# Fitting a nanobody to flavodoxin, replacement by replacement

A methionine on a helix of bacterial flavodoxin, our target, offers a hydrophobic foothold beside a strand that carries aspartates and a tyrosine. The binder is a nanobody modelled against this patch. All structures and binding changes here are computed, reflecting how a structure predictor judges each interface, and none is measured.

Target sequence: MDKVGIFYGSTTGDTETIAMSLASQLKNYDVDVYNVNSAAKEDVEAYDNLILASSTWGLGELQSDWIDFIEELKEVDLKNKKIALVGTGDQDMYADTFVDAIGIIYEELKASEAEFVGHYPSDTYDFSDSRALVDEKLIGLAIDNTNQSDLTETRIEEWCQGLF

Starting binder: QVQLVESGGGLVQAGGSLRLSCAASERTSSIGSMGWFRQAPGKEREFVAAINLYFGYTDYADSVKGRFTISRDNNKNTISLQMNSLKPEDTAVYYCAASRHYFTSFEEKKFGHWGQGTQVTVSS

The predicted pose of the binder on its target:
């Protein structure tokens, strides 16, 4: 089976739970799940299909473990890799910075030769602004279990179909 | 750091049973995957069985399917390997292995923490 590596950063455990849900949904793949706080760039090199998942902290800031890991990830040759992004956040509390962390990850990696996949429509969300908006679509999947938990399962299921 | 403590090895007649246990110490991190590998004299270390501790998914080498069962205790950081219908070919040093990460493909290189090994000898 083709392989997927999920690399997540989570302070409160919410993003970890989403990473595990993604792993269970990707039934046609061998899926490995890494916490970025103990992962290394060599772990990333083993996968052609990557899911990068992060919560957003402060006013539009990267989750703390991602701050260190993104620098390692920039040292990886990302040619021929597909990268999908998943963000977790609270679109009501942080309406102007909703899921900014995946926008930051995208900006840091967009000059690479990787193929970014898994853009997701923004029209079912209710936020004001996000660094993850590119050409009126989210650069990845956004999950809001605080305000839209009833949509999470469906969003994951639909997003994972044909992702790679 | 994760420390792995193995127990249960020994000498047994062919057709007999043994139960191996491995406890992982946890001071600062959780364990995501654990397994057993074995090495017979003059042979490469080979996969025996492993478990993903989040989903409970298990996998076995073909040579042990139906005879060996990996399980976890209610204490999530302890696993056991029940070995039934033992054969002389099962004679090896059995190593417990662990990773902080969650795998569905249990390749040896993915495991970063290893026990000292326990000898299993199956007499004919």
């Amino acid at each position: 089976m083709d392989k997927v590596g999920i690399f997540y950063g989570s302070t409160t455990g919410d993003t970890e739970t989403i990473a595990m849900s993604l792993a269970s949904q990707l039934k046609n793949y061998d899926v490995d799940v890494y916490n970025v706080n103990s992962a290394a760039k060599e772990d990333v090199e083993a996968y052609d299909n990557l899911i990068l998942a992060s919560s957003t902290w402060g006013l539009g800031e990267l989750q703390s473990d991602w701050i260190d890991f993104i620098e390692e990830l920039k040292e990886v040759d990302l040619k021929n890799k597909k990268i999908a992004l998943v963000g977790t956040g609270d679109q009501d509390m942080y309406a102007d910075t909703f899921v900014d962390a995946i926008g930051i990850i995208y900006e840091e990696l967009k000059a690479s030769e990787a193929e970014f996949v898994g853009h997701y429509p923004s029209d079912t969300y209710d936020f004001s602004d996000s660094r993850a908006l590119v050409d009126e679509k989210l650069i990845g999947l956004a999950i809001d279990n605080t305000n839209q938990s009833d949509l999470t399962e469906t969003r994951i299921e639909e997003w994972c179909q044909g992702l790679f | 750091q994760v420390q792995l403590v193995e127990s249960g090895g020994g000498l047994v007649q062919a057709g007999g049973s043994l139960r191996l246990s491995c406890a992982a110490s946890e001071r600062t991190s959780s364990i995501g995957s654990m397994g057993w590998f074995r090495q017979a004299p003059g042979k490469e270390r080979e996969f025996v069985a492993a478990i993903n501790l989040y989903f409970g998914y298990t996998d076995y080498a073909d040579s042990v399917k139906g005879r060996f069962t990996i399980s976890r205790d209610n204490n999530k950081n302890t696993i056991s390997l029940q070995m039934n219908s033992l054969k002389p070919e099962d004679t090896a040093v059995y190593y417990c292995a662990a990773s902080r990460h969650y795998f569905t493909s249990f390749e040896e290189k993915k495991f970063g923490h290893w026990g000292q090994g326990t000898q299993v000898t199956v007499s004919s």

Numbering runs sequentially along each chain, without an antibody scheme. At the start, the binder's CDR2 loop rests Y54 and F55 on the target's M20, while its CDR3 loop follows the target's strand from D30 to Y34. Replacements are always in the binder, and each design is built on and compared with the best design so far.

## Design 1: R100→L, Y102→S, F103→D

What happens if CDR3 trades an arginine for leucine and two aromatic rings for small polar groups?

Prediction: The modelled interaction gets much weaker. Originally R100 only grazes the target's S38, but Y102 lies against target M20 and V33, sharing a backbone hydrogen bond with the latter, and F103 covers target D32 and Y34. The variant has no reliable placement. Losing the rings is a plausible cause, though the replacements cannot be separated.

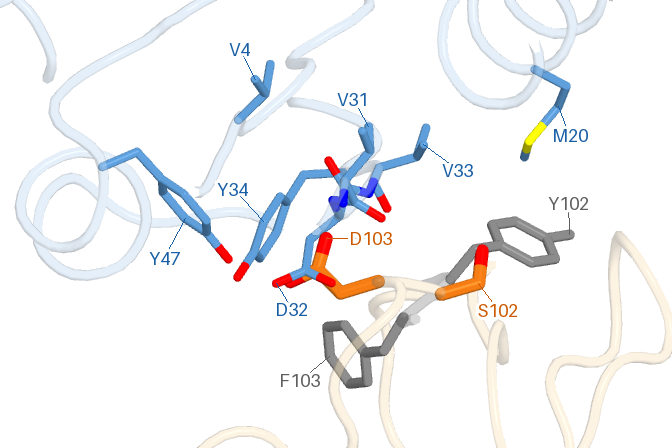
Y102→S and F103→D are laid onto the earlier pose, with old side chains gray, new ones orange and target residues, including M20, D32 and Y34, blue. The close-ups each come from a single predicted structure, whose polar contacts are dashed; the discussion ignores those that don't recur across predictions.

## Design 2: H101→L

Can leucine stand in for the histidine in CDR3?

Prediction: H101→L is predicted to be very harmful. The histidine sits against the target's Y34 and S38 and hydrogen-bonds to the S38 backbone. With leucine, the binder's position becomes uncertain, suggesting that hydrophobic bulk is a poor substitute for a flat, polar ring.

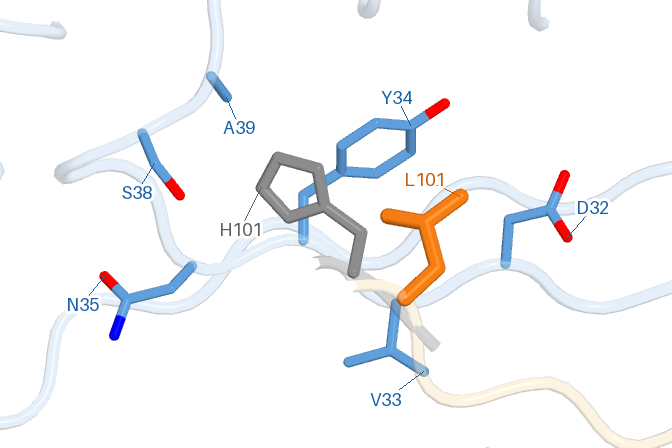
H101→L is shown near target Y34, N35 and S38.

## Design 3: K110→M

Methionine is long and flexible like lysine, but neutral. How does it fare late in CDR3?

Prediction: With K110→M, the modelled interaction weakens sharply. The lysine forms a salt bridge with the target's D32, which methionine cannot do, and no convincing complex emerges. The positive charge probably matters more than the length.

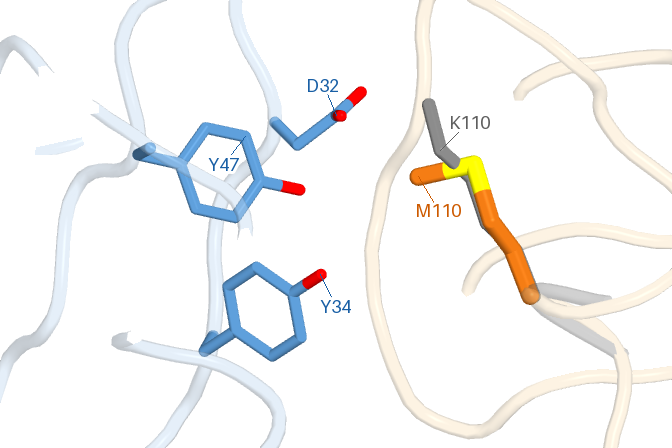
K110→M appears beside target D32, Y34 and Y47.

## Design 4: H101→Y, S105→D, K110→Y

What do two tyrosines and an aspartate bring to CDR3?

Prediction: Together they are expected to do great harm. The original residues supply a hydrogen bond to the target's S38, contact with its D30 and the salt bridge to its D32. The new contacts cannot be trusted, but removing a positive charge and adding a negative one would seem ill suited to an acidic strand.

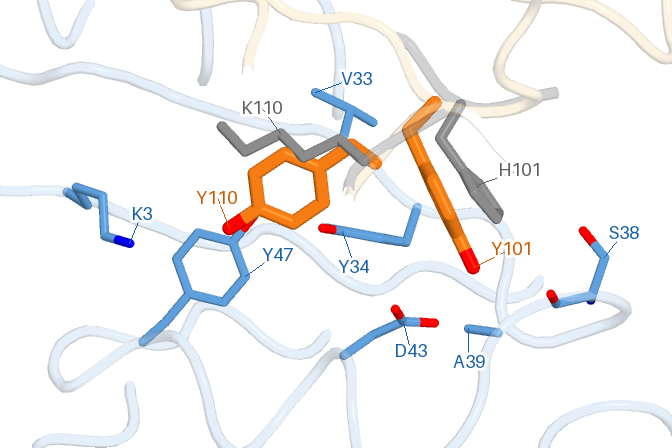
H101→Y and K110→Y are overlaid on the earlier pose near target Y34, S38 and Y47.

## Design 5: S29→F

Is there anything to gain from an aromatic ring in CDR1?

Prediction: S29→F is predicted to be harmful. The binder's S29 has no consistent contact with the target, and the phenylalanine variant cannot be placed with confidence. The contacts do not explain this result. The starting binder remains the best design so far.

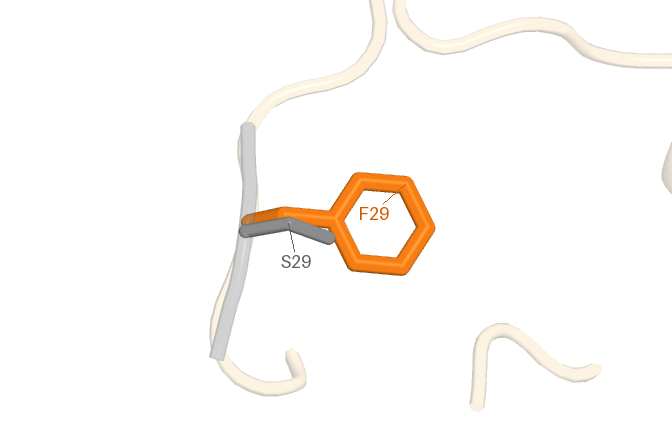
S29→F is shown with no target residue near enough to draw.

## Design 6: F55→Y, R100→N, T104→R

What if CDR2 gains a hydroxyl while CDR3 loses an arginine at one position and gains one at another?

Prediction: The modelled interaction gets stronger, and all three replacements are carried forward. Y55 keeps the phenylalanine's contacts with target M20 and S24 and adds a hydrogen bond to the M20 backbone. N100, like the arginine before it, only brushes target S38.

R104 gives up threonine's hydrogen bond to the backbone of target V31, keeps its own backbone bond to target D32, and now leans on target D30. A positive side chain plausibly suits these aspartates, but this design alone cannot assign the credit.

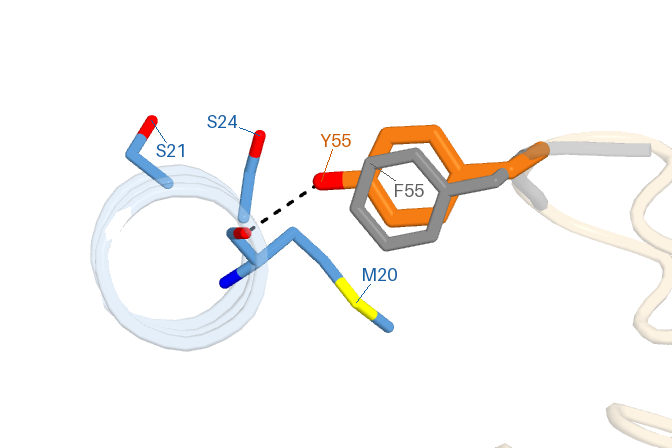
F55→Y is shown with target M20, S21 and S24.

## Design 7: H101→S

Would a small hydrogen-bonding residue serve at position 101?

Prediction: H101→S makes the modelled interaction far weaker. In the best design so far, H101 nestles among the target's Y34, N35, S38 and A39, hydrogen-bonding to the backbones of N35 and S38. Serine yields no dependable pose. It is polar, but probably too short to fill this space or reach those partners.

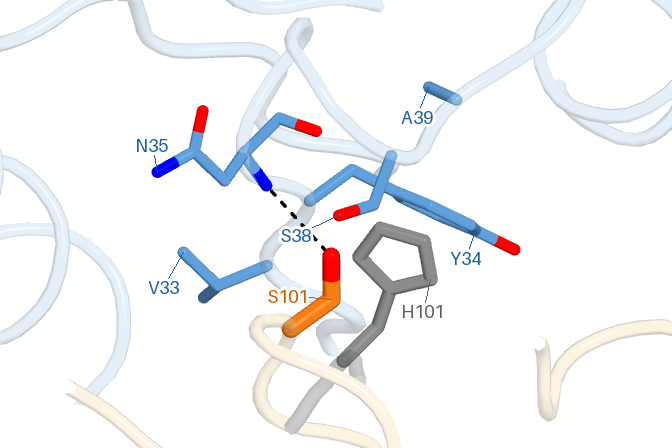
H101→S appears among target Y34, N35, S38 and A39.

## Design 8: H101→L, Y102→P, R104→G

How does CDR3 respond to a leucine, a rigid proline and a flexible glycine?

Prediction: This combination is predicted to be severely harmful. H101's hydrogen bonds, Y102's backbone pairing with target V33 and R104's contact with target D30 are all at stake, and the new arrangement is unresolved. Proline lacks the backbone NH used in strand pairing, and glycine may loosen the loop, although H101→L was already damaging alone.

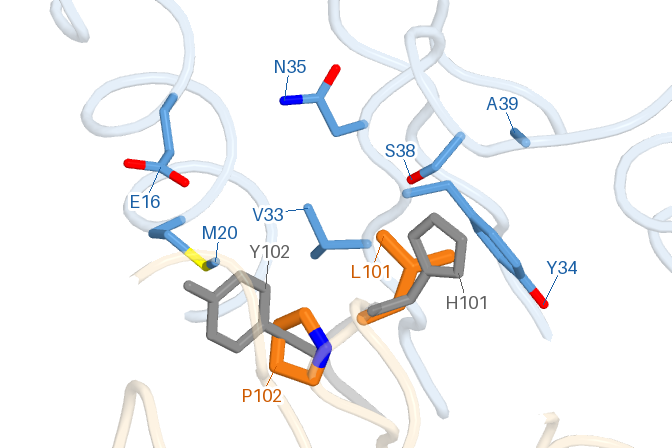
H101→L and Y102→P are laid onto the earlier pose by target M20, V33 and Y34.

## Design 9: R104→L

Could a hydrophobic side chain do the new arginine's job?

Prediction: R104→L brings a large loss in modelled binding. Arginine lies along target D30 while its backbone bonds to target D32. Leucine could in principle keep that backbone bond, yet the binder finds no clear position. Since threonine and arginine both support a complex, this acidic spot seems to prefer a polar neighbour.

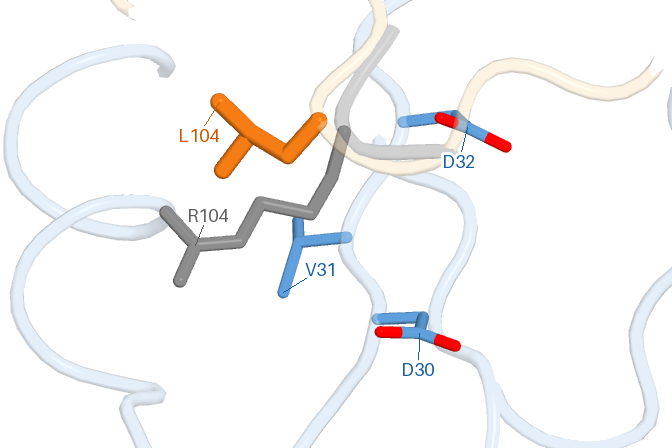
R104→L is drawn with target D30, V31 and D32.

## Design 10: Y55→H, N100→R, F103→M

What follows from a smaller ring at 55, arginine back at 100 and methionine at 103?

Prediction: The modelled interaction becomes much weaker. Beforehand, Y55 meets the target's M20 and S24, N100 skims its S38, and F103 rests on its D32 and Y34. Afterwards, the placement is doubtful. Because the starting binder accommodates R100, suspicion falls more on the polar histidine or the loss of phenylalanine's flat face.

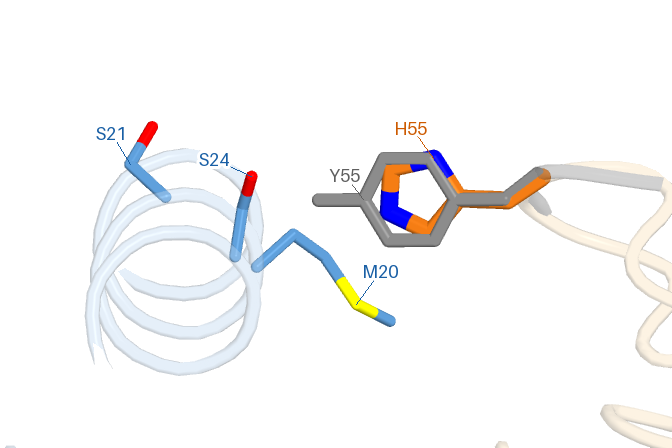
Y55→H is superimposed on the earlier pose beside target M20, S21 and S24.

## Design 11: Y55→W, Y102→E, F103→L

Suppose CDR2 takes a larger ring while CDR3 swaps two rings for glutamate and leucine?

Prediction: The set is expected to be very harmful. Both original tyrosines touch target M20, and F103 touches target Y34, whereas no contacts can be assigned to their successors. Glutamate may be a poor partner for methionine on an acidic surface, and tryptophan may crowd the helix.

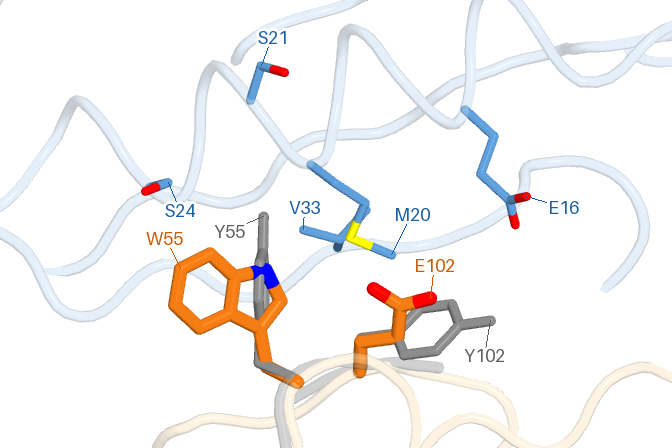
Y55→W and Y102→E are overlaid on the earlier pose near target E16, M20 and S24.

## Design 12: Y54→V, Y102→G, F103→Y

What if two tyrosines shrink and a third appears at 103?

Prediction: Computed binding falls steeply. Y54 in CDR2 and Y102 in CDR3 both press on target M20, with F103 on the target's strand. The variant has no settled pose. Valine and glycine would likely leave the methionine less covered, and the added hydroxyl's effect cannot be singled out.

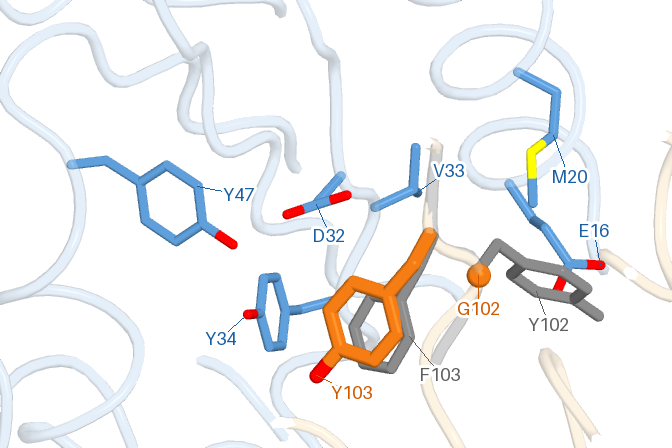
Y102→G and F103→Y are placed on the earlier pose with target M20, D32 and Y34.

## Design 13: Y54→H, F103→L, R104→Y

How does histidine in CDR2 combine with moving an aromatic ring one step along CDR3?

Prediction: A much weaker modelled interaction results. The old side chains contact the target at M20, at D32 and Y34, and at D30, respectively, while the new ones cannot be located reliably. Losing the positive charge beside the aspartates could contribute, as could the smaller side chains at 54 and 103.

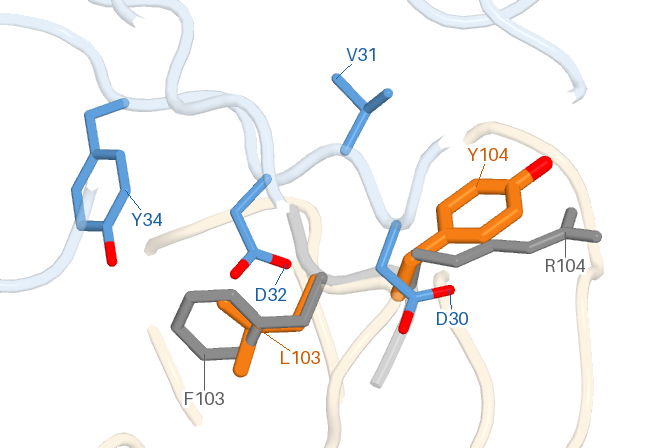
R104→Y and F103→L are shown along target D30, V31, D32 and Y34.

## Design 14: Y54→F, F103→N, S105→D

Does it pay to remove a hydroxyl from CDR2 and make CDR3 more polar?

Prediction: These replacements are predicted to be strongly harmful. Phenylalanine retains the ring that Y54 sets against target M20, but asparagine lacks the one F103 lays on target Y34. S105 lightly touches target D30 and D32, which might repel an aspartate. With no credible pose for the variant, these explanations remain tentative.

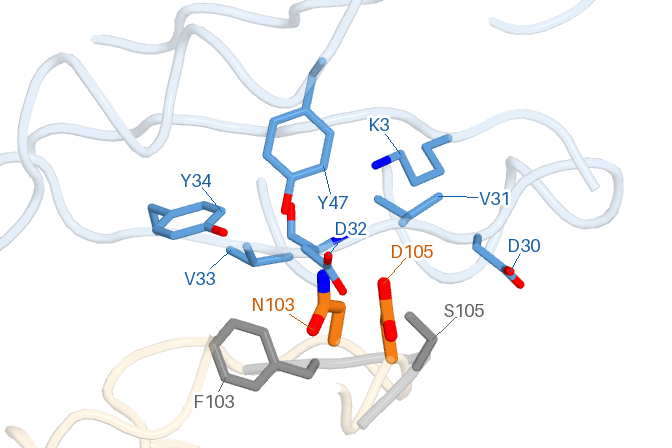
F103→N and S105→D are laid onto the earlier pose near target D30, D32 and Y34.

## Design 15: Y102→F, F103→Y, K110→F

What if neighbouring CDR3 rings exchange places and the lysine turns aromatic?

Prediction: The modelled interaction weakens greatly. The changes at 102 and 103 are conservative, preserving rings where the binder meets target M20 and Y34. Phenylalanine at 110, however, cannot form the salt bridge with target D32, and the complex becomes uncertain. Given K110→M, the lost charge may be explanation enough.

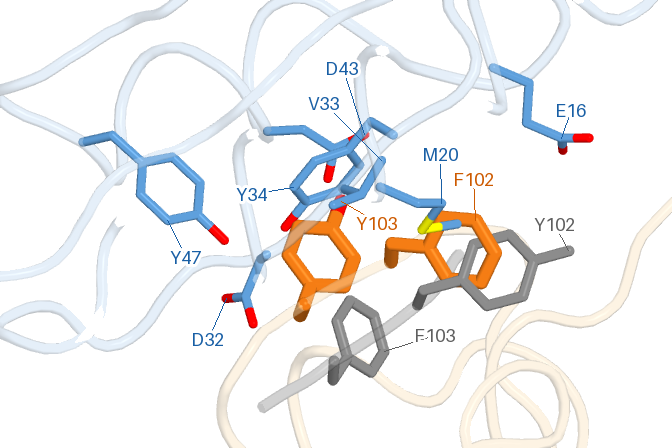
Y102→F and F103→Y are superimposed on the earlier pose by target M20, D32 and Y34.

## Design 16: Y55→F

What happens when position 55 returns to phenylalanine, with N100 and R104 still in place?

Prediction: Y55→F is predicted to be very helpful, and it is carried forward. The hydrogen bond to the backbone of target M20 disappears, but the ring keeps its contacts with target M20 and S24 and now also reaches A23.

A plain hydrophobic ring apparently fits this helix face better. A hydroxyl must shed water to enter an interface, and its hydrogen bond may not repay that cost. The gain in design 6 therefore probably comes despite F55→Y.

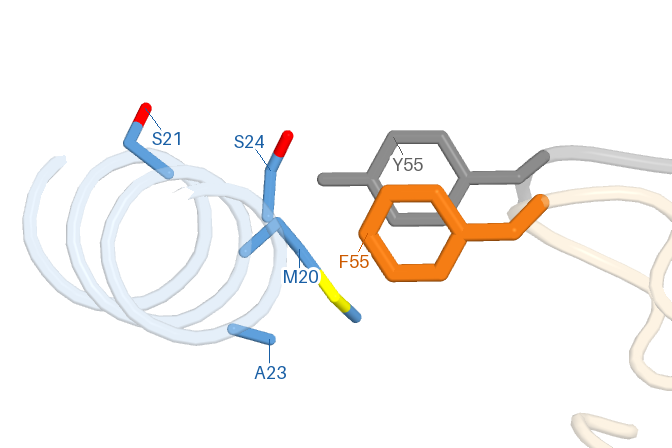
Y55→F appears with target M20, S21, A23 and S24.

## Design 17: R104→L

With F55 restored, does leucine at 104 fare differently?

Prediction: R104→L again makes the modelled interaction far weaker, so arginine stays. R104 still contacts target D30 and bonds through its backbone to target D32, while leucine leaves the binder without a trustworthy placement. The apparent preference for polarity here holds with either ring at 55.

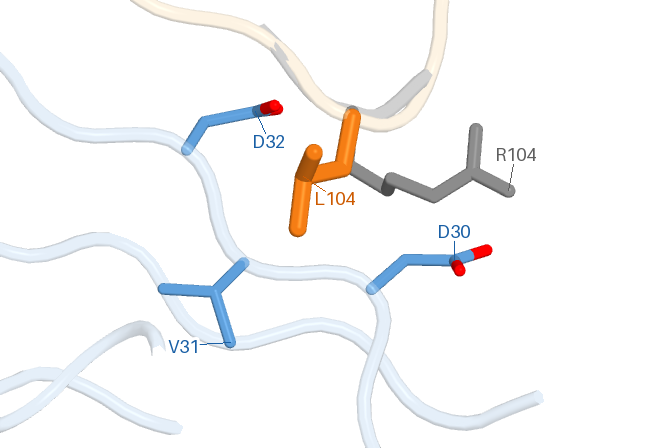
R104→L is shown beside target D30, V31 and D32.

## The resulting binder

The best design overall is design 16: QVQLVESGGGLVQAGGSLRLSCAASERTSSIGSMGWFRQAPGKEREFVAAINLYFGYTDYADSVKGRFTISRDNNKNTISLQMNSLKPEDTAVYYCAASNHYFRSFEEKKFGHWGQGTQVTVSS

It differs from the start only by R100→N and T104→R, and its confidently modelled interaction is much stronger. Neither replacement is tested alone, so the credit belongs to the pair.

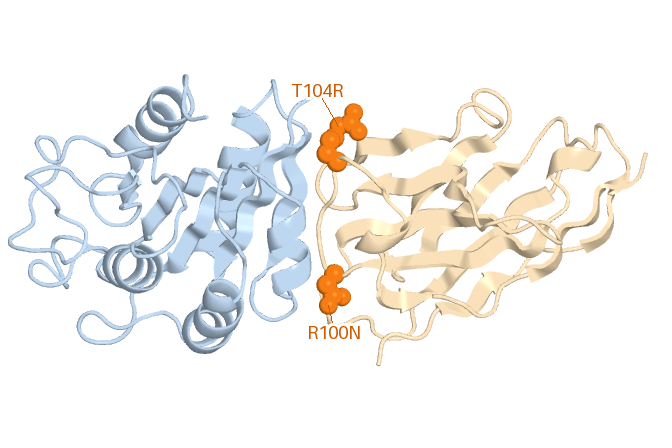
The whole final complex shows the target in pale blue and the binder in pale orange, with R100→N and T104→R as orange spheres.

## What this target wants from a binder

On the target's helix, the predictions favor aromatic rings around M20, supplied by binder Y54, F55 and Y102. Phenylalanine is clearly preferred to tyrosine at 55. Along the target's strand, they favor backbone hydrogen bonds from binder positions 102 and 104, with F103 against target D32 and Y34. The evidence for Y54, Y102 and F103 is less direct, since they change only in combinations.

Single replacements point to three further needs: histidine at 101, whose polar ring reaches the backbone of target N35 and S38; lysine at 110, paired with target D32; and a polar residue at 104, arginine in the best design, beside target D30. The predictions argue against hydrophobic substitutes at these positions and, more tentatively, against stripping away the rings or bringing extra negative charge to this acidic strand.